A Helical Minibinder for PhnG

The starting design is an 82-residue minibinder that lays its second and third helices against the strands of bacterial PhnG, a protein of the phosphonate C-P lyase system.

Target sequence: MKREDINDLAQIVSLEKLEKLYKKIDEKYKVKVLTSPTEQTLLVPVKDPISGGEFYAGEVLVTSTIVQVEDVKGWSMVMDTNEKLSLYTAVLDACFEANILKNEIKSLLKEAKKSIEDKRKKLNRKVNSTRVSFDLM

Starting binder: HHYSDKAFEAIKKELESILEEFRELAKEKKSKGESLSDLIKELMRAIFSIIARAVIKGLSAEQIWKLIDMGVDVIEELEQAQ

The predicted pose of the binder on its target:
């Protein structure tokens, strides 16, 4: 698991679990909010394959935060207007880099990732259950 | 890649220009005895707009963190001036 994975994986964790971990961090370590949770609409650029020109095909709502845990900065950019998710994700990002509760963060995010993957496998197994196969590699 | 570095320099130059504009606006507001709190909030939005563009253009994590640090430094500067 790399630091770059924190922003993606934290968004699939229940907010309740993230809040519990955040409170544990905030209780023991110095957490400073450098930019409050900031909502914005981003324009999605799309390149026209025929003309080669760019145009905007849509809008995405995001919430972004920058924090500092002890002396280490963390940031987030999460989907939708979710200030708590943005704050908690930025704190986890900083802690992951600072090696603060890193194993607990990894465990939480791996559990969430495995849950999504297991859900996908059950869906694929249902589709594939009508096929006879053995000696497959 | 050379392409990624060229895009970074362009975005960095744009951020530098934006940061200098906010410094000048802060000097003007301070000379009038006005609060900087709304200006700092606008600066946060401008910084995140630049960071979002850097992400979309596929800049490296190192390049993005440099832009973040530049923006935060000016936020802290304006907060101290308040």
């Amino acid at each position: 698991m790399k630091r770059e994975d924190i922003n993606d994986l934290a968004q699939i964790v229940s907010l309740e679990k993230l809040e519990k971990l955040y409170k544990k961090i905030d209780e023991k370590y110095k957490v400073k909010v450098l930019t409050s949770p900031t909502e914005q609409t981003l324009l999605v650029p799309v390149k026209d394959p025929i003309s080669g020109g760019e145009f905007y095909a849509g809008e995405v709502l995001v919430t972004s935060t920058i924090v500092q845990v002890e002396d280490v900065k963390g940031w987030s950019m999460v989907m939708d207007t979710n200030e708590k998710l943005s704050l908690y994700t930025a704190v986890l990002d900083a802690c992951f880099e600072a090696n603060i509760l890193k194993n607990e963060i990894k465990s939480l995010l791996k559990e969430a990732k495995k849950s999504i993957e297991d859900k996908r496998k059950k869906l694929n197994r249902k589709v594939n259950s009508t096929r006879v196969s053995f000696d497959l590699m | 890649h050379h392409y990624s570095d060229k895009a970074f320099e362009a975005i960095k130059k744009e951020l530098e220009s934006i940061l200098e504009e906010f410094r000048e606006l802060a000097k003007e507001k301070k000379s009038k005895g006005e609060s900087l709190s709304d200006l700092i909030k606008e600066l946060m939005r401008a910084i995140f707009s630049i960071i979002a563009r850097a992400v979309i253009k596929g800049l490296s994590a190192e390049q993005i963190w440099k832009l973040i640090d530049m923006g935060v430094d000016v936020i802290e500067e304006l907060e101290q001036a308040q």

From helix 2, the binder's Phe48 sits among the target's Thr35, Thr38, Ser64, Thr65 and Ile66. From helix 3, Trp65 covers the target's Arg3, Lys73, Gly74 and Trp75. All structures and binding effects here come from computation, not measurement. Each mutant is built on, and compared with, the best design so far, called the working design.

As far as binding goes, M44S/F48Y is predicted to be detrimental. The binder's Met44 normally touches the target's Thr35, next to the Phe48 site. Shortening the first and adding a hydroxyl to the second leaves no reliable docking, and either could be responsible.

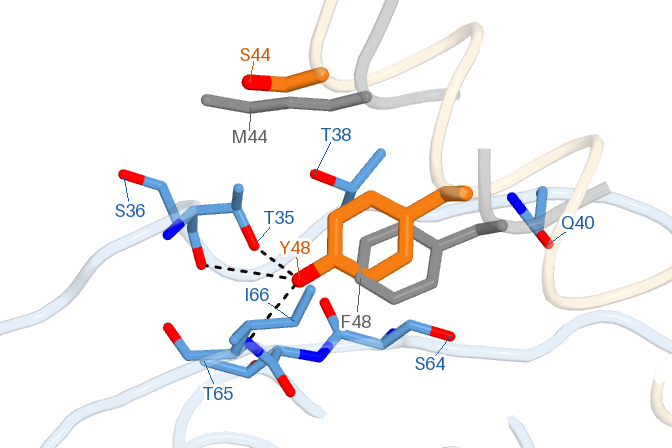
F48Y and M44S near the target's Thr35, Thr38 and Ile66, with old side chains gray, new ones orange and target residues blue. Each close-up shows one of several predicted models, with close polar atoms joined by dashes; the text counts only contacts that most of the models share.

The next mutant, R45S/I51V, is modelled as a looser binder, of uncertain placement. The binder's Arg45 ordinarily contacts the target's Thr38 and hydrogen-bonds to its Glu39 backbone, while Ile51 meets the target's Trp75. The shorter replacements may not reach these partners.

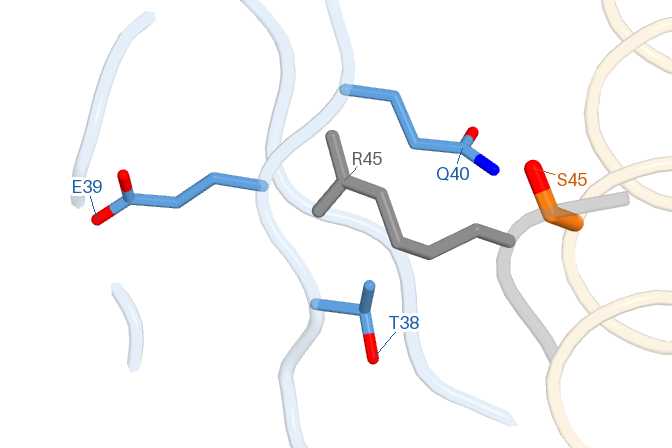
R45S beside the target's Thr38, Glu39 and Gln40.

If E42S/A61S is introduced, predicted binding improves greatly. Position 42 makes no lasting target contact either way. Ala61 only grazes the target's Glu4, whereas serine settles against it and forms a hydrogen bond, a plausible source of the gain. Elsewhere, the binder's Ser49 gains a hydrogen bond to the target's Gln40, and Ile56 leaves the target's Pro45. Both mutations enter the working design.

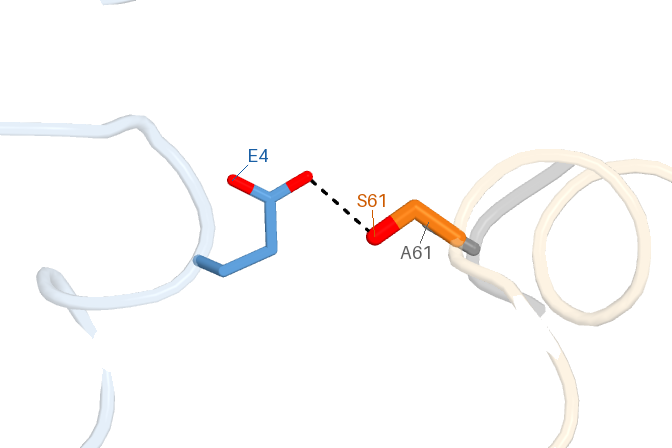
A61S beside the target's Glu4.

Following F48A/E76R, the computed complex is far less stable, with no clear binding mode. Alanine removes a ring whose contacts now extend to the target's Met77. The binder's Glu76 only brushes the target's Leu34, so the missing ring is the likelier cause.

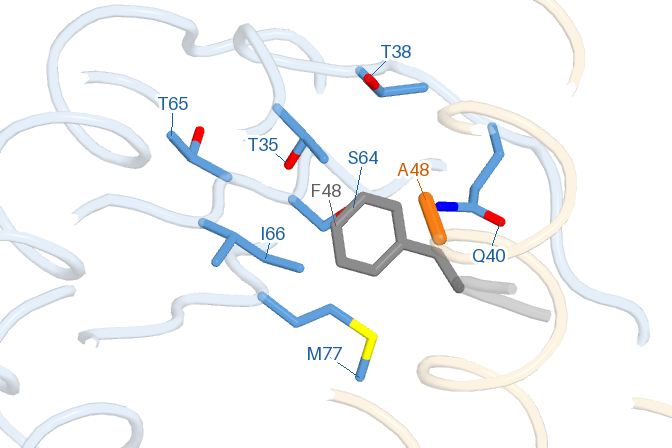
F48A among the target's Thr35, Thr38, Ile66 and Met77.

For predicted binding, R45M/F48Y is strongly detrimental, and the docking is unresolved. The binder's Arg45 now hydrogen-bonds through its backbone to the target's Gln40. Methionine could keep that bond but lacks the charge, and tyrosine's hydroxyl may crowd the Phe48 site.

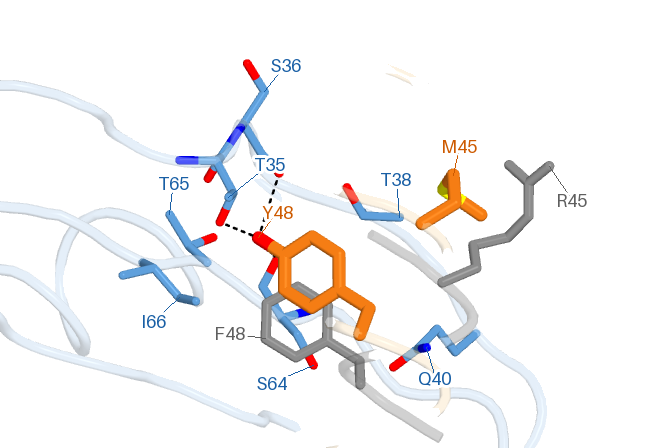
F48Y and R45M near the target's Thr38, Gln40 and Ile66.

The mutant F48Q/S49R/W65Q is expected to bind far more loosely and finds no convincing position. Two aromatic contacts give way to polar amides, probably at the cost of hydrophobic burial, while bulky arginine replaces the serine bonded to the target's Gln40.

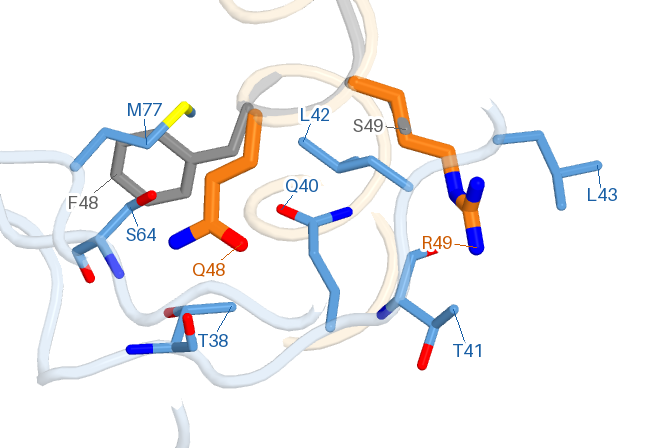
F48Q and S49R, overlaid on the earlier design's pose, near the target's Thr38, Gln40 and Leu42.

If F48L/V55I is introduced, modelled binding weakens sharply and the fit becomes doubtful. Both mutations stay nonpolar, but leucine lacks the flat ring, and isoleucine adds bulk where the binder's Val55 meets the target's Trp75. Shape seems to matter as well as hydrophobicity.

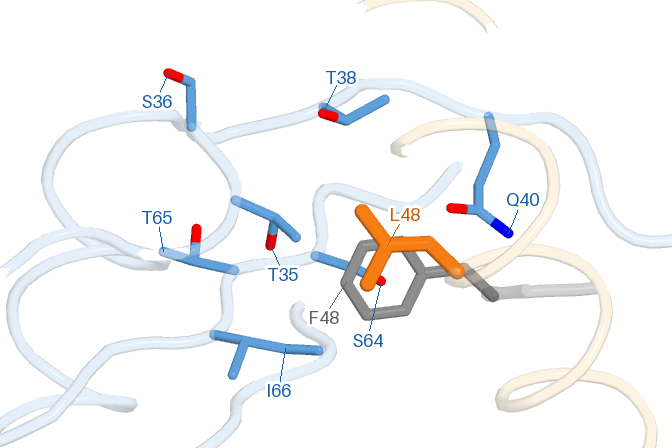
F48L among the target's Thr35, Thr38, Ser64 and Ile66.

Following A52G/I75K, the predicted complex is about equally stable. Glycine nearly loses alanine's contact with the target's Leu42 and Met77, while lysine turns a glancing contact into a hydrogen bond with the target's Leu34 backbone. Neighbouring contacts also shift, and gains may offset losses. Neither mutation is kept.

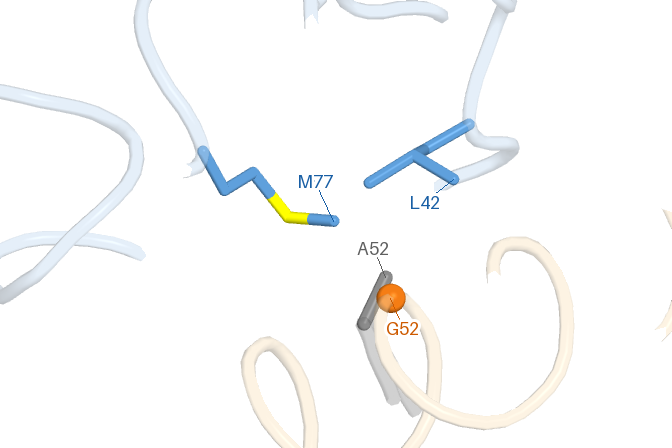
A52G beside the target's Leu42 and Met77.

In terms of computed binding, R45E/I75M is highly detrimental, leaving the binder's location uncertain. Ile75 has only marginal contact with the target's Leu34 and Thr35. The charge reversal at position 45 is more suspect, since it may bring repulsion from the target's Glu39.

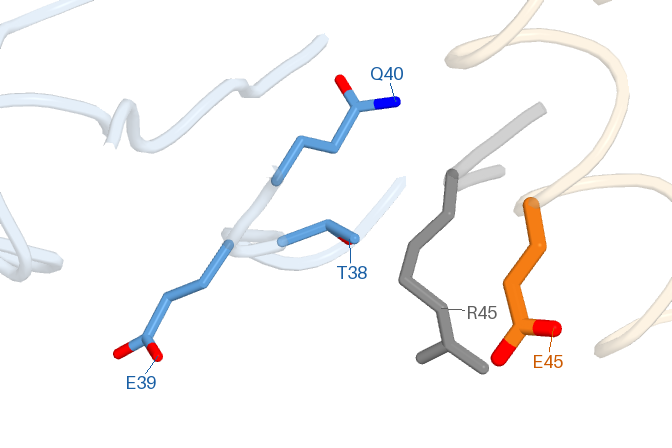
R45E beside the target's Thr38, Glu39 and Gln40.

With R45N/E76R, the result is a much looser predicted binder without a definite orientation. Asparagine is short and uncharged, and the new arginine lies at the interface's edge. Losing Arg45 may matter, although its backbone bond to the target's Gln40 does not explain why.

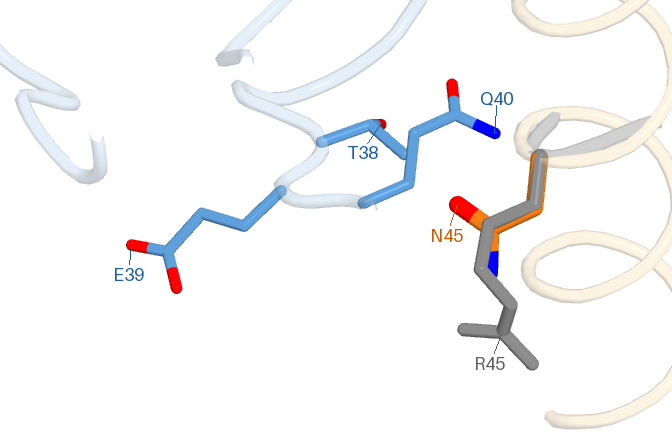
R45N, overlaid on the earlier design's pose, beside the target's Thr38, Glu39 and Gln40.

If I68F/D69N/V72I is introduced, binding is expected to weaken greatly, and no dependable complex emerges. The binder's Ile68 and Val72 both rest against the target's Ile66, where larger residues may crowd. Asparagine also removes the charge behind Asp69's salt bridge to the target's Lys73.

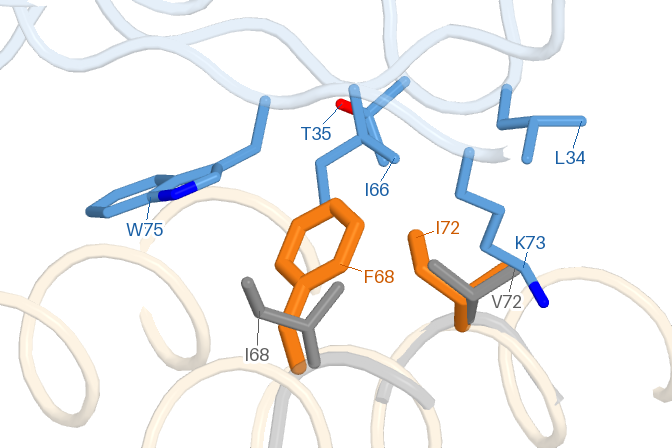
V72I and I68F, overlaid on the earlier design's pose, near the target's Ile66, Lys73 and Trp75.

Following A52L/S61V, the modelled complex is much less stable and poorly defined. Valine cannot make serine's side-chain hydrogen bond to the target's Glu4. Leucine brings a branched chain toward the target's Leu42 and Met77, but its own effect cannot be separated.

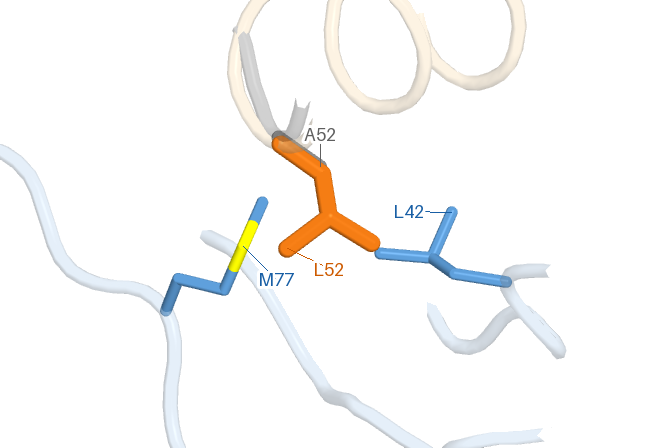
A52L, overlaid on the earlier design's pose, beside the target's Leu42 and Met77.

As far as predicted binding goes, M44R/S49Q is very detrimental, with no trustworthy placement. Arginine puts a positive charge by the target's Thr35, and glutamine may be too long to reproduce serine's bond to the target's Gln40.

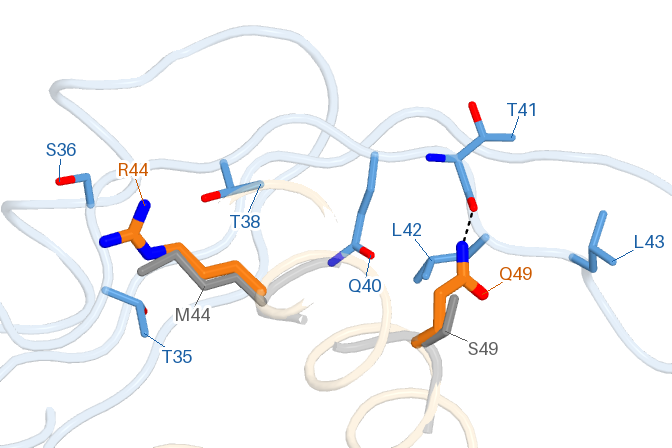
M44R and S49Q near the target's Thr35, Thr38 and Gln40.

The mutant F48I/S61D/E79R is computed to bind far more loosely, and its docking is unclear. Isoleucine removes the central ring, and aspartate probably repels the target's Glu4. The binder's Glu79 scarcely reaches the target's Leu34, so its replacement may count for less.

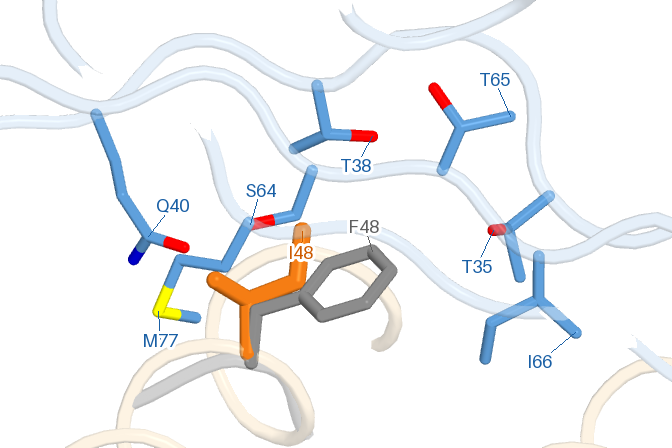
F48I, overlaid on the earlier design's pose, among the target's Thr35, Thr38, Ile66 and Met77.

If A52F/I56L/W65M is introduced, predicted binding improves greatly. Phe52 keeps alanine's contacts with the target's Leu42 and Met77 and reaches its Val60, while Leu56 restores contact with its Pro45. Met65 retains the target's Arg3 and Lys73 but gives up Gly74 and Trp75; the binder's Ile64 now meets the latter. Ser49 loses its hydrogen bond. Fuller nonpolar packing along helix 2 plausibly outweighs the losses, and all three mutations join the working design.

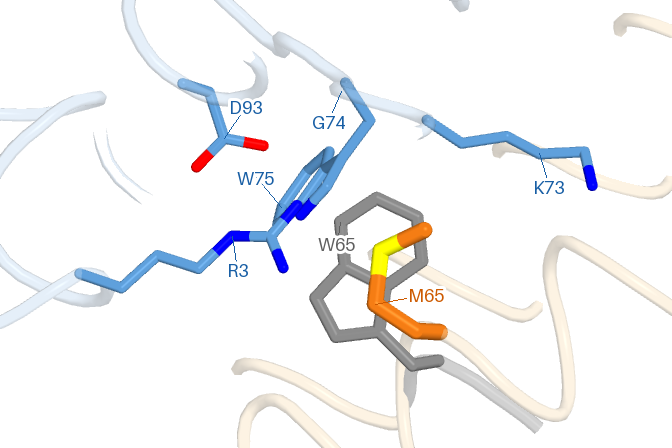
W65M near the target's Arg3, Lys73, Gly74 and Trp75.

Following M44E/M65F, the complex is predicted to be more stable. Glu44 touches the target's Thr35 as methionine did. Phe65 recovers the target's Gly74 and Trp75, though the binder's Ile64 loses its contact. The ring's wider coverage may help, but its effect is not isolated. Both mutations are carried forward.

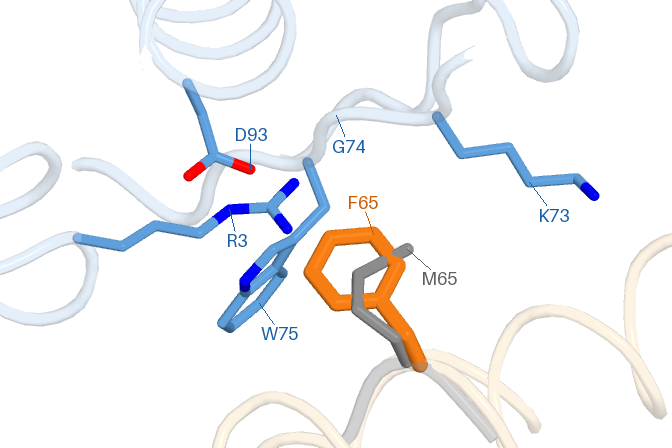
M65F near the target's Arg3, Lys73, Gly74 and Trp75.

For modelled binding, F65M/E76W is roughly neutral. Met65 again releases the target's Gly74 and Trp75, while the binder's Ile64 returns to Trp75 and Arg45 picks up the target's Thr38. Trp76 finds no steady partner. The ring at position 65 thus appears dispensable here. The working design is unchanged.

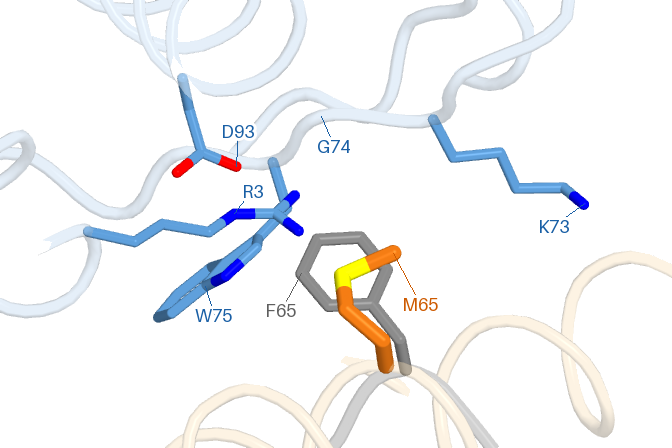
F65M near the target's Arg3, Lys73, Gly74 and Trp75.

The best design carries E42S/M44E/A52F/I56L/A61S/W65F. It has a confidently modelled interface and is predicted to bind far better than the starting design.

Final binder: HHYSDKAFEAIKKELESILEEFRELAKEKKSKGESLSDLIKSLERAIFSIIFRAVLKGLSSEQIFKLIDMGVDVIEELEQAQ

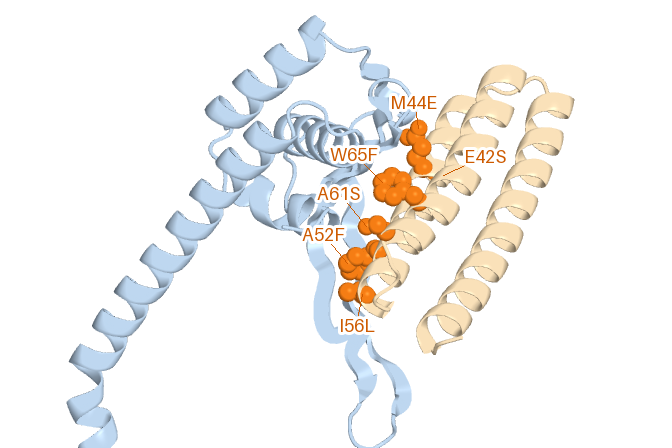
The final complex, with the target pale blue, the binder pale orange and side chains that differ from the start as orange spheres.

The predictions favor a largely nonpolar face across this target's strands. The binder's Phe48 occupies the site around the target's Thr38 and Ile66, Phe52 covers Leu42, Val60 and Met77, and Leu56 reaches Pro45. Aliphatic residues at binder positions 51, 55, 68 and 72 meet the target's Trp75 or Ile66, and either phenylalanine or methionine serves at 65.

Around this face, the predictions favor the binder's Arg45 near the target's Glu39 and Gln40, a small hydrogen-bond donor at 61 for the target's Glu4, and an acid at 69 for its Lys73. They disfavor replacing Phe48 or Arg45, putting valine or aspartate at 61, and enlarging residues 68 and 72 while neutralizing Asp69. Because every mutant combines mutations, these preferences for individual positions remain inferences.